Substitutions in a nanobody against a Chlamydia pneumoniae aldolase

The binder covers a mostly helical surface on the probable dihydroneopterin aldolase of Chlamydia pneumoniae. The helices mix glutamates and other polar side chains with hydrophobic ones, and the neighbouring loops add phenylalanine, lysine and proline. Nothing here is measured in a lab: the structures and the effect of every substitution are computed.

Target sequence: MIAIERYQLIISKFRMWLFLGCSVEERHFKQPVLISVTFSYNEVPSACLSDKLSDACCYLEVTSLIEEIANTKPYALIEHLANELFDSLVISFGDKASKIDLEVEKERPPVPNLLNPIKFTISKELCPSPVLSA

Starting nanobody: QVQLQESGGGLVQPGGSLRLSCAASGFDFSDYSMSWVRQAPGEGREWVSTILRILNKTYYADSVEGRFTIARDNVKNTLYLLMDSLKSDDTAVYYCARGTFQELQSGNAYWGQGTQVTVSS

The predicted pose of the binder on its target:
């Protein structure tokens, strides 16, 4: 009877070719790293009502930020890359969403017999807790 | 044309400090991420530090973190590297570069002429 509306903007599997890894040999050649971001909203986003680009999280701005952070240094671990990406996403877009989820994956992990990418995820609620003391 | 001119290098004793400067011209300085790279005698290039155009966020190689500080002045179009607690291993030619680590490694960055830093007793 009661419907719960959930709103999300999903940027899925943005591929970066990066010098990344723990060994000098692994970092010598670029490898594909996939980066996914989900912005979640607790209420209808303004862009749903206004049809104005200025009211949306611009995916070109999001992917540009991802590229700049990912390109900055020779990351050894996807965990550290994920942390640097996530901190920057919160600073730049944290006032526009109720939750941000980030996934970073090594598309071609150098692990024998591993069939799927290795992934690291970070998730954070950005809204204040509901007021319960009244 | 993109021009980058480093200065401030010199001879310093171990434990000493130097401030490097890089004057930039020929492009909109505030629109670009900037890096310092160094090359010791007989060695390849080593990325030292980057300051991003977005958020002015700073990144450092493990070998210099905690000792070096990158900064920029977008009014003067100048990039800085404040080097503290210098070691003999820091002896190198230091280059200012327009770009990030991935661009530097790919050969797609613009470089300055370099300034020599020598750390010896």
């Amino acid at each position: 009877m009661i419907a719960i509306e959930r709103y999300q903007l999903i940027i899925s599997k943005f591929r970066m070719w990066l010098f990344l890894g723990c060994s000098v040999e692994e970092r010598h050649f670029k490898q594909p790293v996939l980066i996914s971001v989900t912005f979640s909203y607790n209420e209808v986003p303004s862009a749903c009502l206004s049809d104005k680009l200025s009211d949306a999280c611009c995916y070109l701005e999001v992917t540009s930020l991802i590229e700049e952070i990912a390109n900055t240094k020779p990351y050894a671990l996807i965990e550290h890359l994920a942390n640097e990406l996530f901190d920057s996403l919160v600073i730049s877009f944290g006032d526009k969403a109720s939750k941000i989820d980030l996934e970073v994956e090594k598309e071609r992990p150098p692990v024998p017999n591993l069939l799927n990418p290795i992934k690291f995820t970070i998730s954070k609620e950005l809204c204040p807790s509901p007021v319960l003391s009244a | 044309q993109v021009q980058l001119q480093e200065s401030g290098g010199g001879l310093v004793q171990p434990g000493g400090s130097l401030r490097l400067s890089c004057a930039a011209s020929g492009f909109d300085f505030s629109d670009y991420s900037m890096s310092w790279v160094r090359q010791a005698p007989g060695e390849g290039r080593e990325w030292v530090s980057t300051i991003l155009r977005i958020l002015n966020k700073t990144y450092y190689a493990d070998s210099v973190e905690g000792r070096f500080t990158i900064a920029r002045d977008n009014v003067k179009n100048t990039l800085y590297l404040l080097m503290d607690s210098l070691k003999s291993d820091d002896t190198a030619v230091y280059y200012c570069a327009r770009g990030t680590f991935q661009e530097l490694q790919s050969g797609n960055a613009y470089w300055g002429q370099g300034t020599q830093v020598t750390v010896s007793s």

Residues are numbered sequentially along each chain, with no antibody scheme. Each step is made from the template, the best design so far, and is compared with it.

Step 1 is Q105L in CDR3, where the binder's Gln105 rests against target Phe19. The ranking hardly moves, and the template keeps glutamine. The variant cannot be placed reliably on the target, so it is unclear whether leucine reaches the ring.

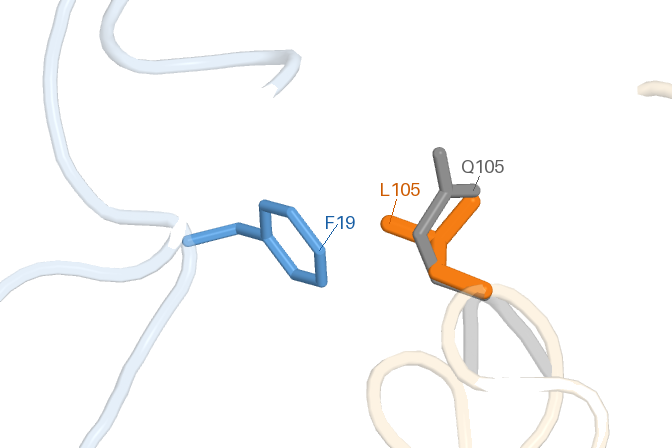
Q105L beside target Phe19, with the old side chain in gray, the new one in orange and the target in blue. Throughout, dashed lines are the polar contacts of just the one model drawn; a bond that most other predictions lack is treated as absent in the text.

Step 2, S33Y, replaces a CDR1 serine that hydrogen-bonds to target Glu68. The substitution is expected to hurt and is dropped. No dependable pose emerges, but tyrosine may be too long to put its hydroxyl where serine's sits.

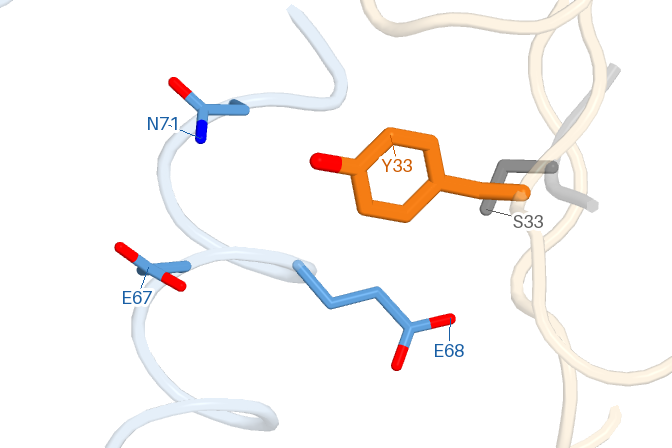
S33Y with target Glu67, Glu68 and Asn71.

Step 3 combines F101P and Q102D in CDR3. Binder Phe101 lies against target Phe19, Lys73 and Pro74, and its backbone hydrogen-bonds to those of Asn71 and Thr72. Binder Gln102 touches target Leu18, Phe19 and Asn71, bonding to the Phe19 backbone and pairing main chains with Asn71. By the model, the variant is less likely to bind, so the template stands. Its contacts are uncertain. Proline removes both an aromatic ring and a backbone NH, while aspartate shortens a side chain and adds charge, so either could be responsible.

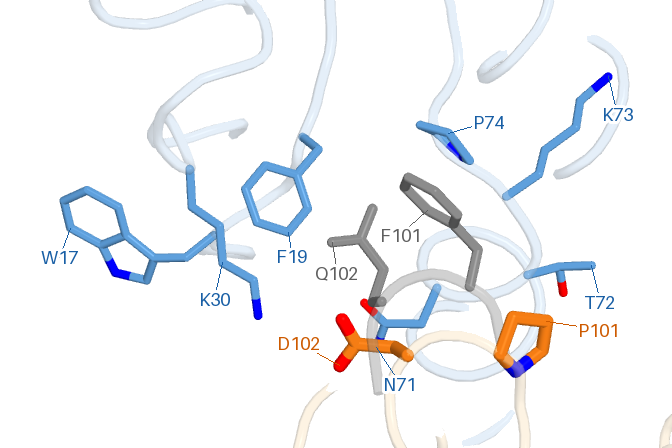
F101P and Q102D among target Phe19, Asn71, Thr72, Lys73 and Pro74.

Step 4 pairs Q102L with S106Y. Binder Gln102 bonds to the backbone of target Phe19, and binder Ser106, further along CDR3, hydrogen-bonds to target Lys30. The pair ranks lower and is set aside. Without a trustworthy structure the cause is a guess: leucine's side chain cannot hydrogen-bond, and tyrosine may crowd the lysine.

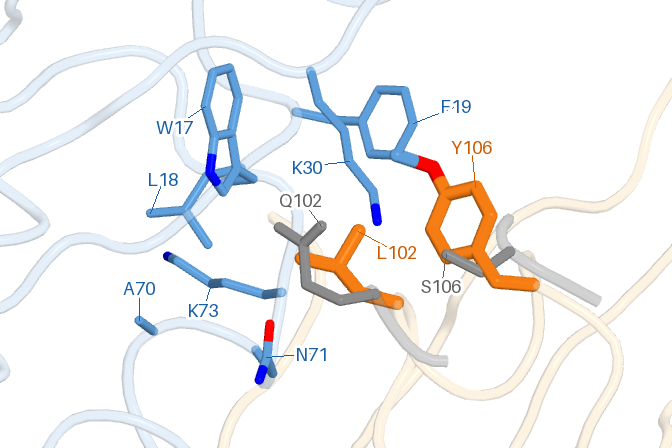
Q102L and S106Y near target Leu18, Phe19, Lys30 and Asn71.

Step 5, S33N, again changes the serine bonded to target Glu68. Predicted binding is about the same, and serine stays. Asparagine also bonds to the glutamate, suggesting that another compact donor can serve here. Elsewhere, binder Ile54 loses touch with target Leu65 and Glu68, and binder Leu55 with target Ile91.

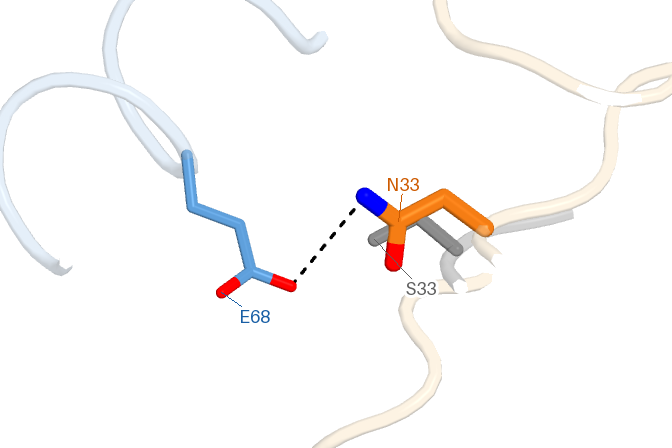
S33N next to target Glu68.

Step 6 makes F101Y and Q102S, changing the ring that lies on target Phe19, Lys73 and Pro74 and the glutamine that reaches target Leu18, Phe19 and Asn71. Together they are predicted to boost binding, and both enter the template. Binder Tyr101 preserves the ring contacts and backbone bonds. Binder Ser102 gives up target Leu18 and the bond to Phe19, but keeps the main-chain pairing with Asn71 and gains a further hydrogen bond to it. Binder Thr100 stops packing against that asparagine. A short hydroxyl side chain may suit so near a polar partner, though this step cannot separate the substitutions.

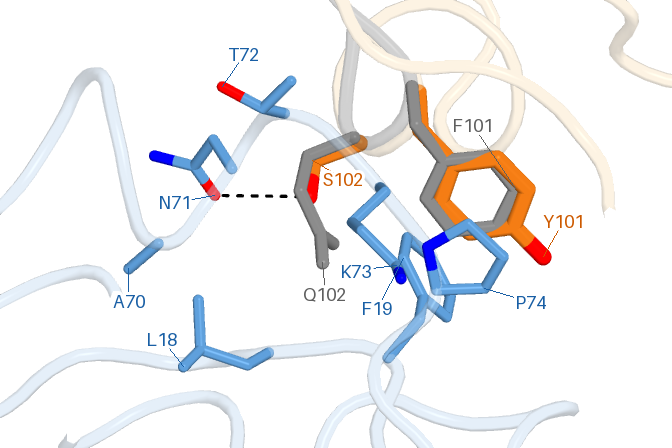
F101Y and Q102S with target Leu18, Phe19, Asn71, Lys73 and Pro74.

Step 7 is L55V in CDR2, where the template's Leu55 only grazes target Leu65, Ser88 and Ser92. Valine ranks lower, so leucine remains. The new pose is unresolved. A shorter side chain that branches near the backbone might fall short of the helices or alter the loop.

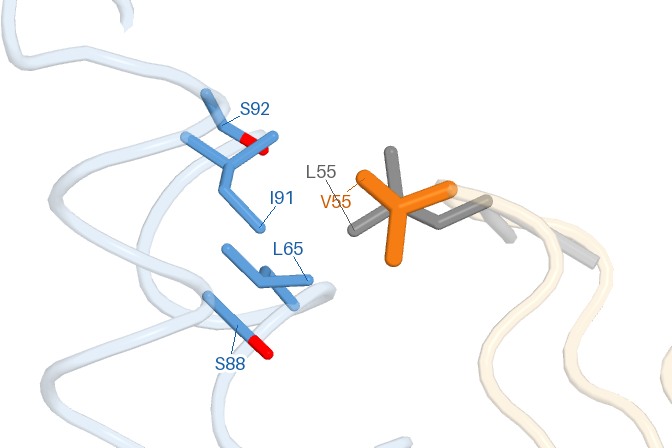
L55V with target Leu65, Ser88, Ile91 and Ser92.

Step 8 brings T50Y together with Y101W. Binder Thr50 in CDR2 sits against target Thr72, and binder Tyr101 against target Phe19, Lys73 and Pro74. The model finds this variant far less likely to bind, and neither substitution is kept. It has no reliable pose. Both side chains grow near the middle of the interface, so crowding is plausible, but the blame cannot be assigned to either.

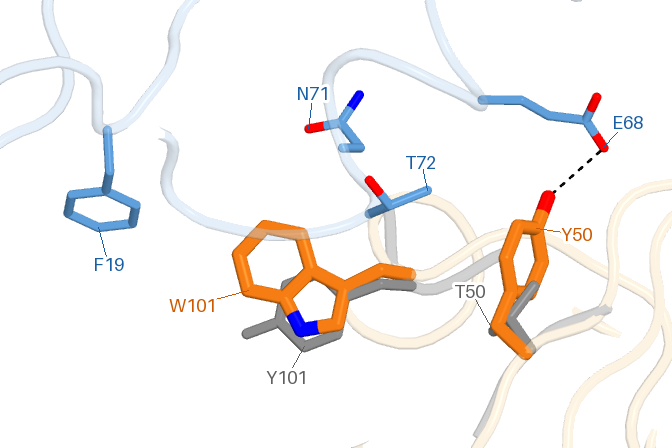
T50Y and Y101W near target Phe19, Glu68, Asn71 and Thr72, with the old binder overlaid on the new pose.

Step 9 joins R53Y in CDR2 with N108K in CDR3. Binder Arg53 hydrogen-bonds to target Ser64 and lies along Glu68, forming a salt bridge with it. Binder Asn108 has no lasting contact with the target. The variant ranks about level, leaving the template unchanged. Tyr53 still leans on the glutamate, and Lys108 finds no steady partner. Binder Lys57 gains contact with target Ile69, while binder Tyr101 loses its backbone bond to target Asn71 and binder Ser102 its contact with target Phe19. Gains and losses may cancel.

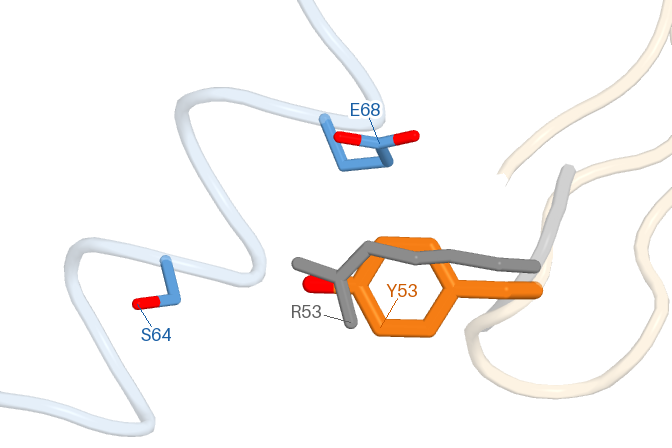
R53Y from the paired substitution, with target Ser64 and Glu68.

Step 10 is R53Y alone, replacing the same arginine at target Ser64 and Glu68. It is expected to help, and Tyr53 joins the template. The ring lies against target Glu68, and binder Lys57 gains target Ile69 while losing a hydrogen bond to Ser88. Packing a fairly rigid ring here may be worth more than a flexible arginine's salt bridge. The comparison with step 9 suggests that N108K offsets this gain, perhaps by disturbing CDR3.

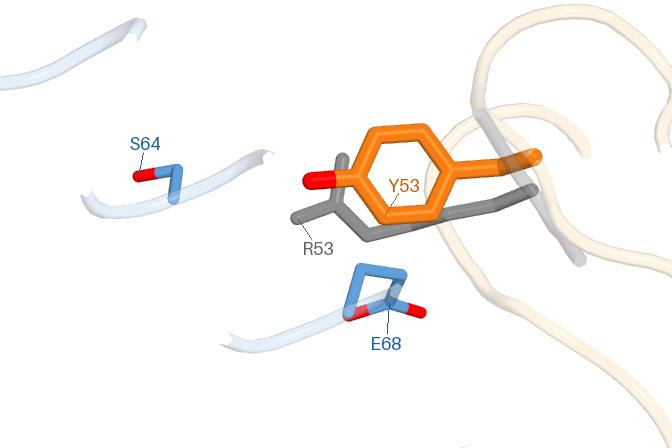
R53Y alone, with target Ser64 and Glu68.

Step 11 couples L52P with the reversion Y53R. Binder Leu52 touches target Glu68 and Thr72, and binder Tyr53 covers the same glutamate. Little change in binding is predicted, and the template holds. Pro52 touches the glutamate, and Arg53 recovers its salt bridge and its bond to target Ser64, also bonding to Glu68 through its backbone. Binder Leu55 gains target Leu65 and Ile69, and binder Lys57 trades target Ile69 for a salt bridge with Asp87. Since arginine ranks below tyrosine in step 10, proline may be making up the difference.

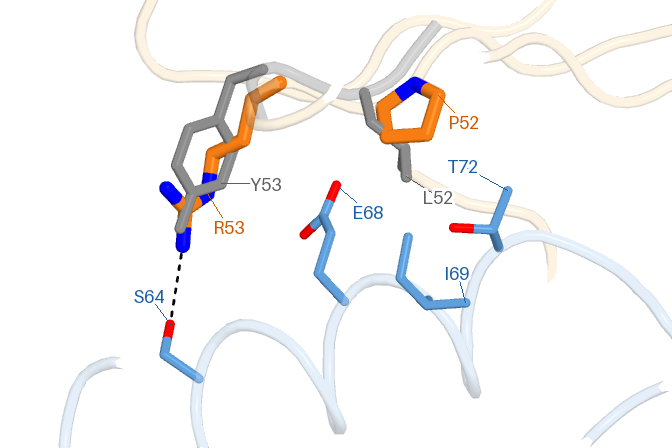
L52P and Y53R with target Ser64, Glu68, Ile69 and Thr72.

Step 12 is the reversion S102Q. The template's serine touches target Phe19 and hydrogen-bonds to both the side chain and backbone of Asn71. Glutamine is predicted to diminish binding, so serine stays. Gln102 regains target Leu18 and the bond to the Phe19 backbone, but its hydrogen bonding to Asn71 shrinks to the main-chain pairing. Binder Tyr101 also loses target Phe19, and added contacts from binder Lys57, Thr100 and Gln105 apparently do not compensate. This isolates a benefit of serine, probably from holding the asparagine while leaving room for the neighbouring ring.

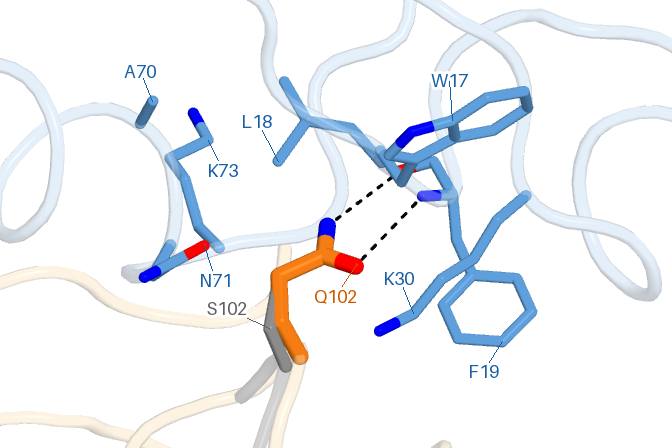
S102Q among target Leu18, Phe19, Asn71 and Lys73.

Step 13, Y101P, changes the residue that rests on target Phe19, Lys73 and Pro74 and pairs backbones with Asn71 and Thr72. It ranks far lower and is discarded. The complex is too uncertain to read, but proline can supply neither the broad ring surface nor a backbone NH, which likely explains the drop.

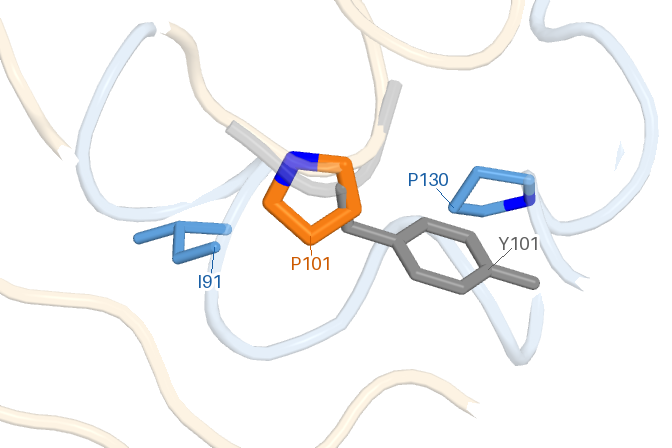
Y101P with target Ile91 and Pro130, the old binder overlaid on the new pose.

Step 14 is L52P alone, replacing the leucine that contacts target Glu68 and Thr72. By the model the variant is more likely to bind, and it becomes the template. Pro52 settles against target Ile69, which binder Lys57 no longer touches. Binder Leu55 gains target Leu65, and binder Thr100 regains its packing with target Asn71. Proline may hold CDR2 in a shape that fits the helix, consistent with its apparent offsetting of Y53R in step 11.

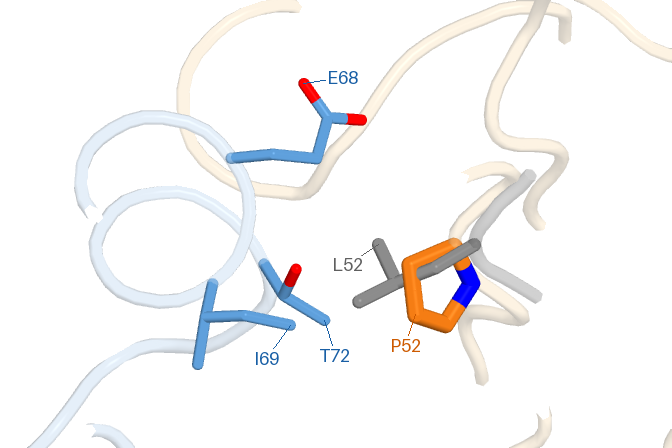
L52P with target Glu68, Ile69 and Thr72.

The best design carries L52P, R53Y, F101Y and Q102S. It ranks far higher than the start, although its modelled interface is only moderately certain.

Final nanobody: QVQLQESGGGLVQPGGSLRLSCAASGFDFSDYSMSWVRQAPGEGREWVSTIPYILNKTYYADSVEGRFTIARDNVKNTLYLLMDSLKSDDTAVYYCARGTYSELQSGNAYWGQGTQVTVSS

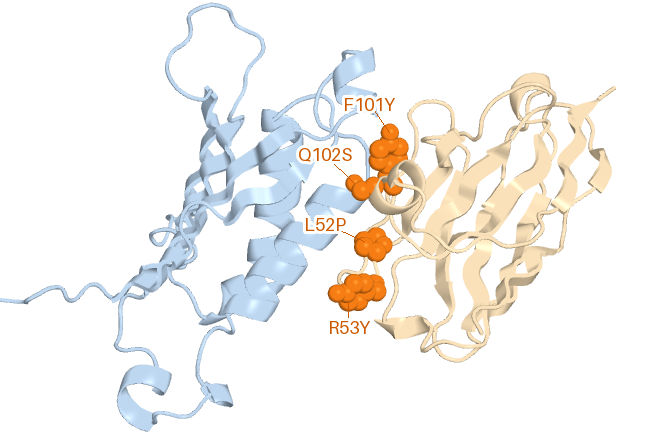
The whole final complex, with the target pale blue, the binder pale orange and the side chains changed from the start as orange spheres.

The predictions favor a CDR3 that pairs its backbone with target Asn71 and Thr72. Binder position 101 suits a ring against target Phe19, Lys73 and Pro74, with tyrosine never compared with phenylalanine in isolation, and position 102 suits serine. In CDR2 they favor proline at 52 against target Ile69, tyrosine at 53 over target Glu68, and leucine over valine at 55. A compact donor at binder position 33 keeps the bond to target Glu68. Binder Trp47, Ile54, Lys57 and Tyr59 also line the interface, the last two bonding to target Glu84, but none is varied.

The predictions disfavor proline at binder position 101, tyrosine at 33 and probably lysine at 108. They also count against T50Y with Y101W, Q102L with S106Y, and F101P with Q102D, though those results apply to each pair as a whole.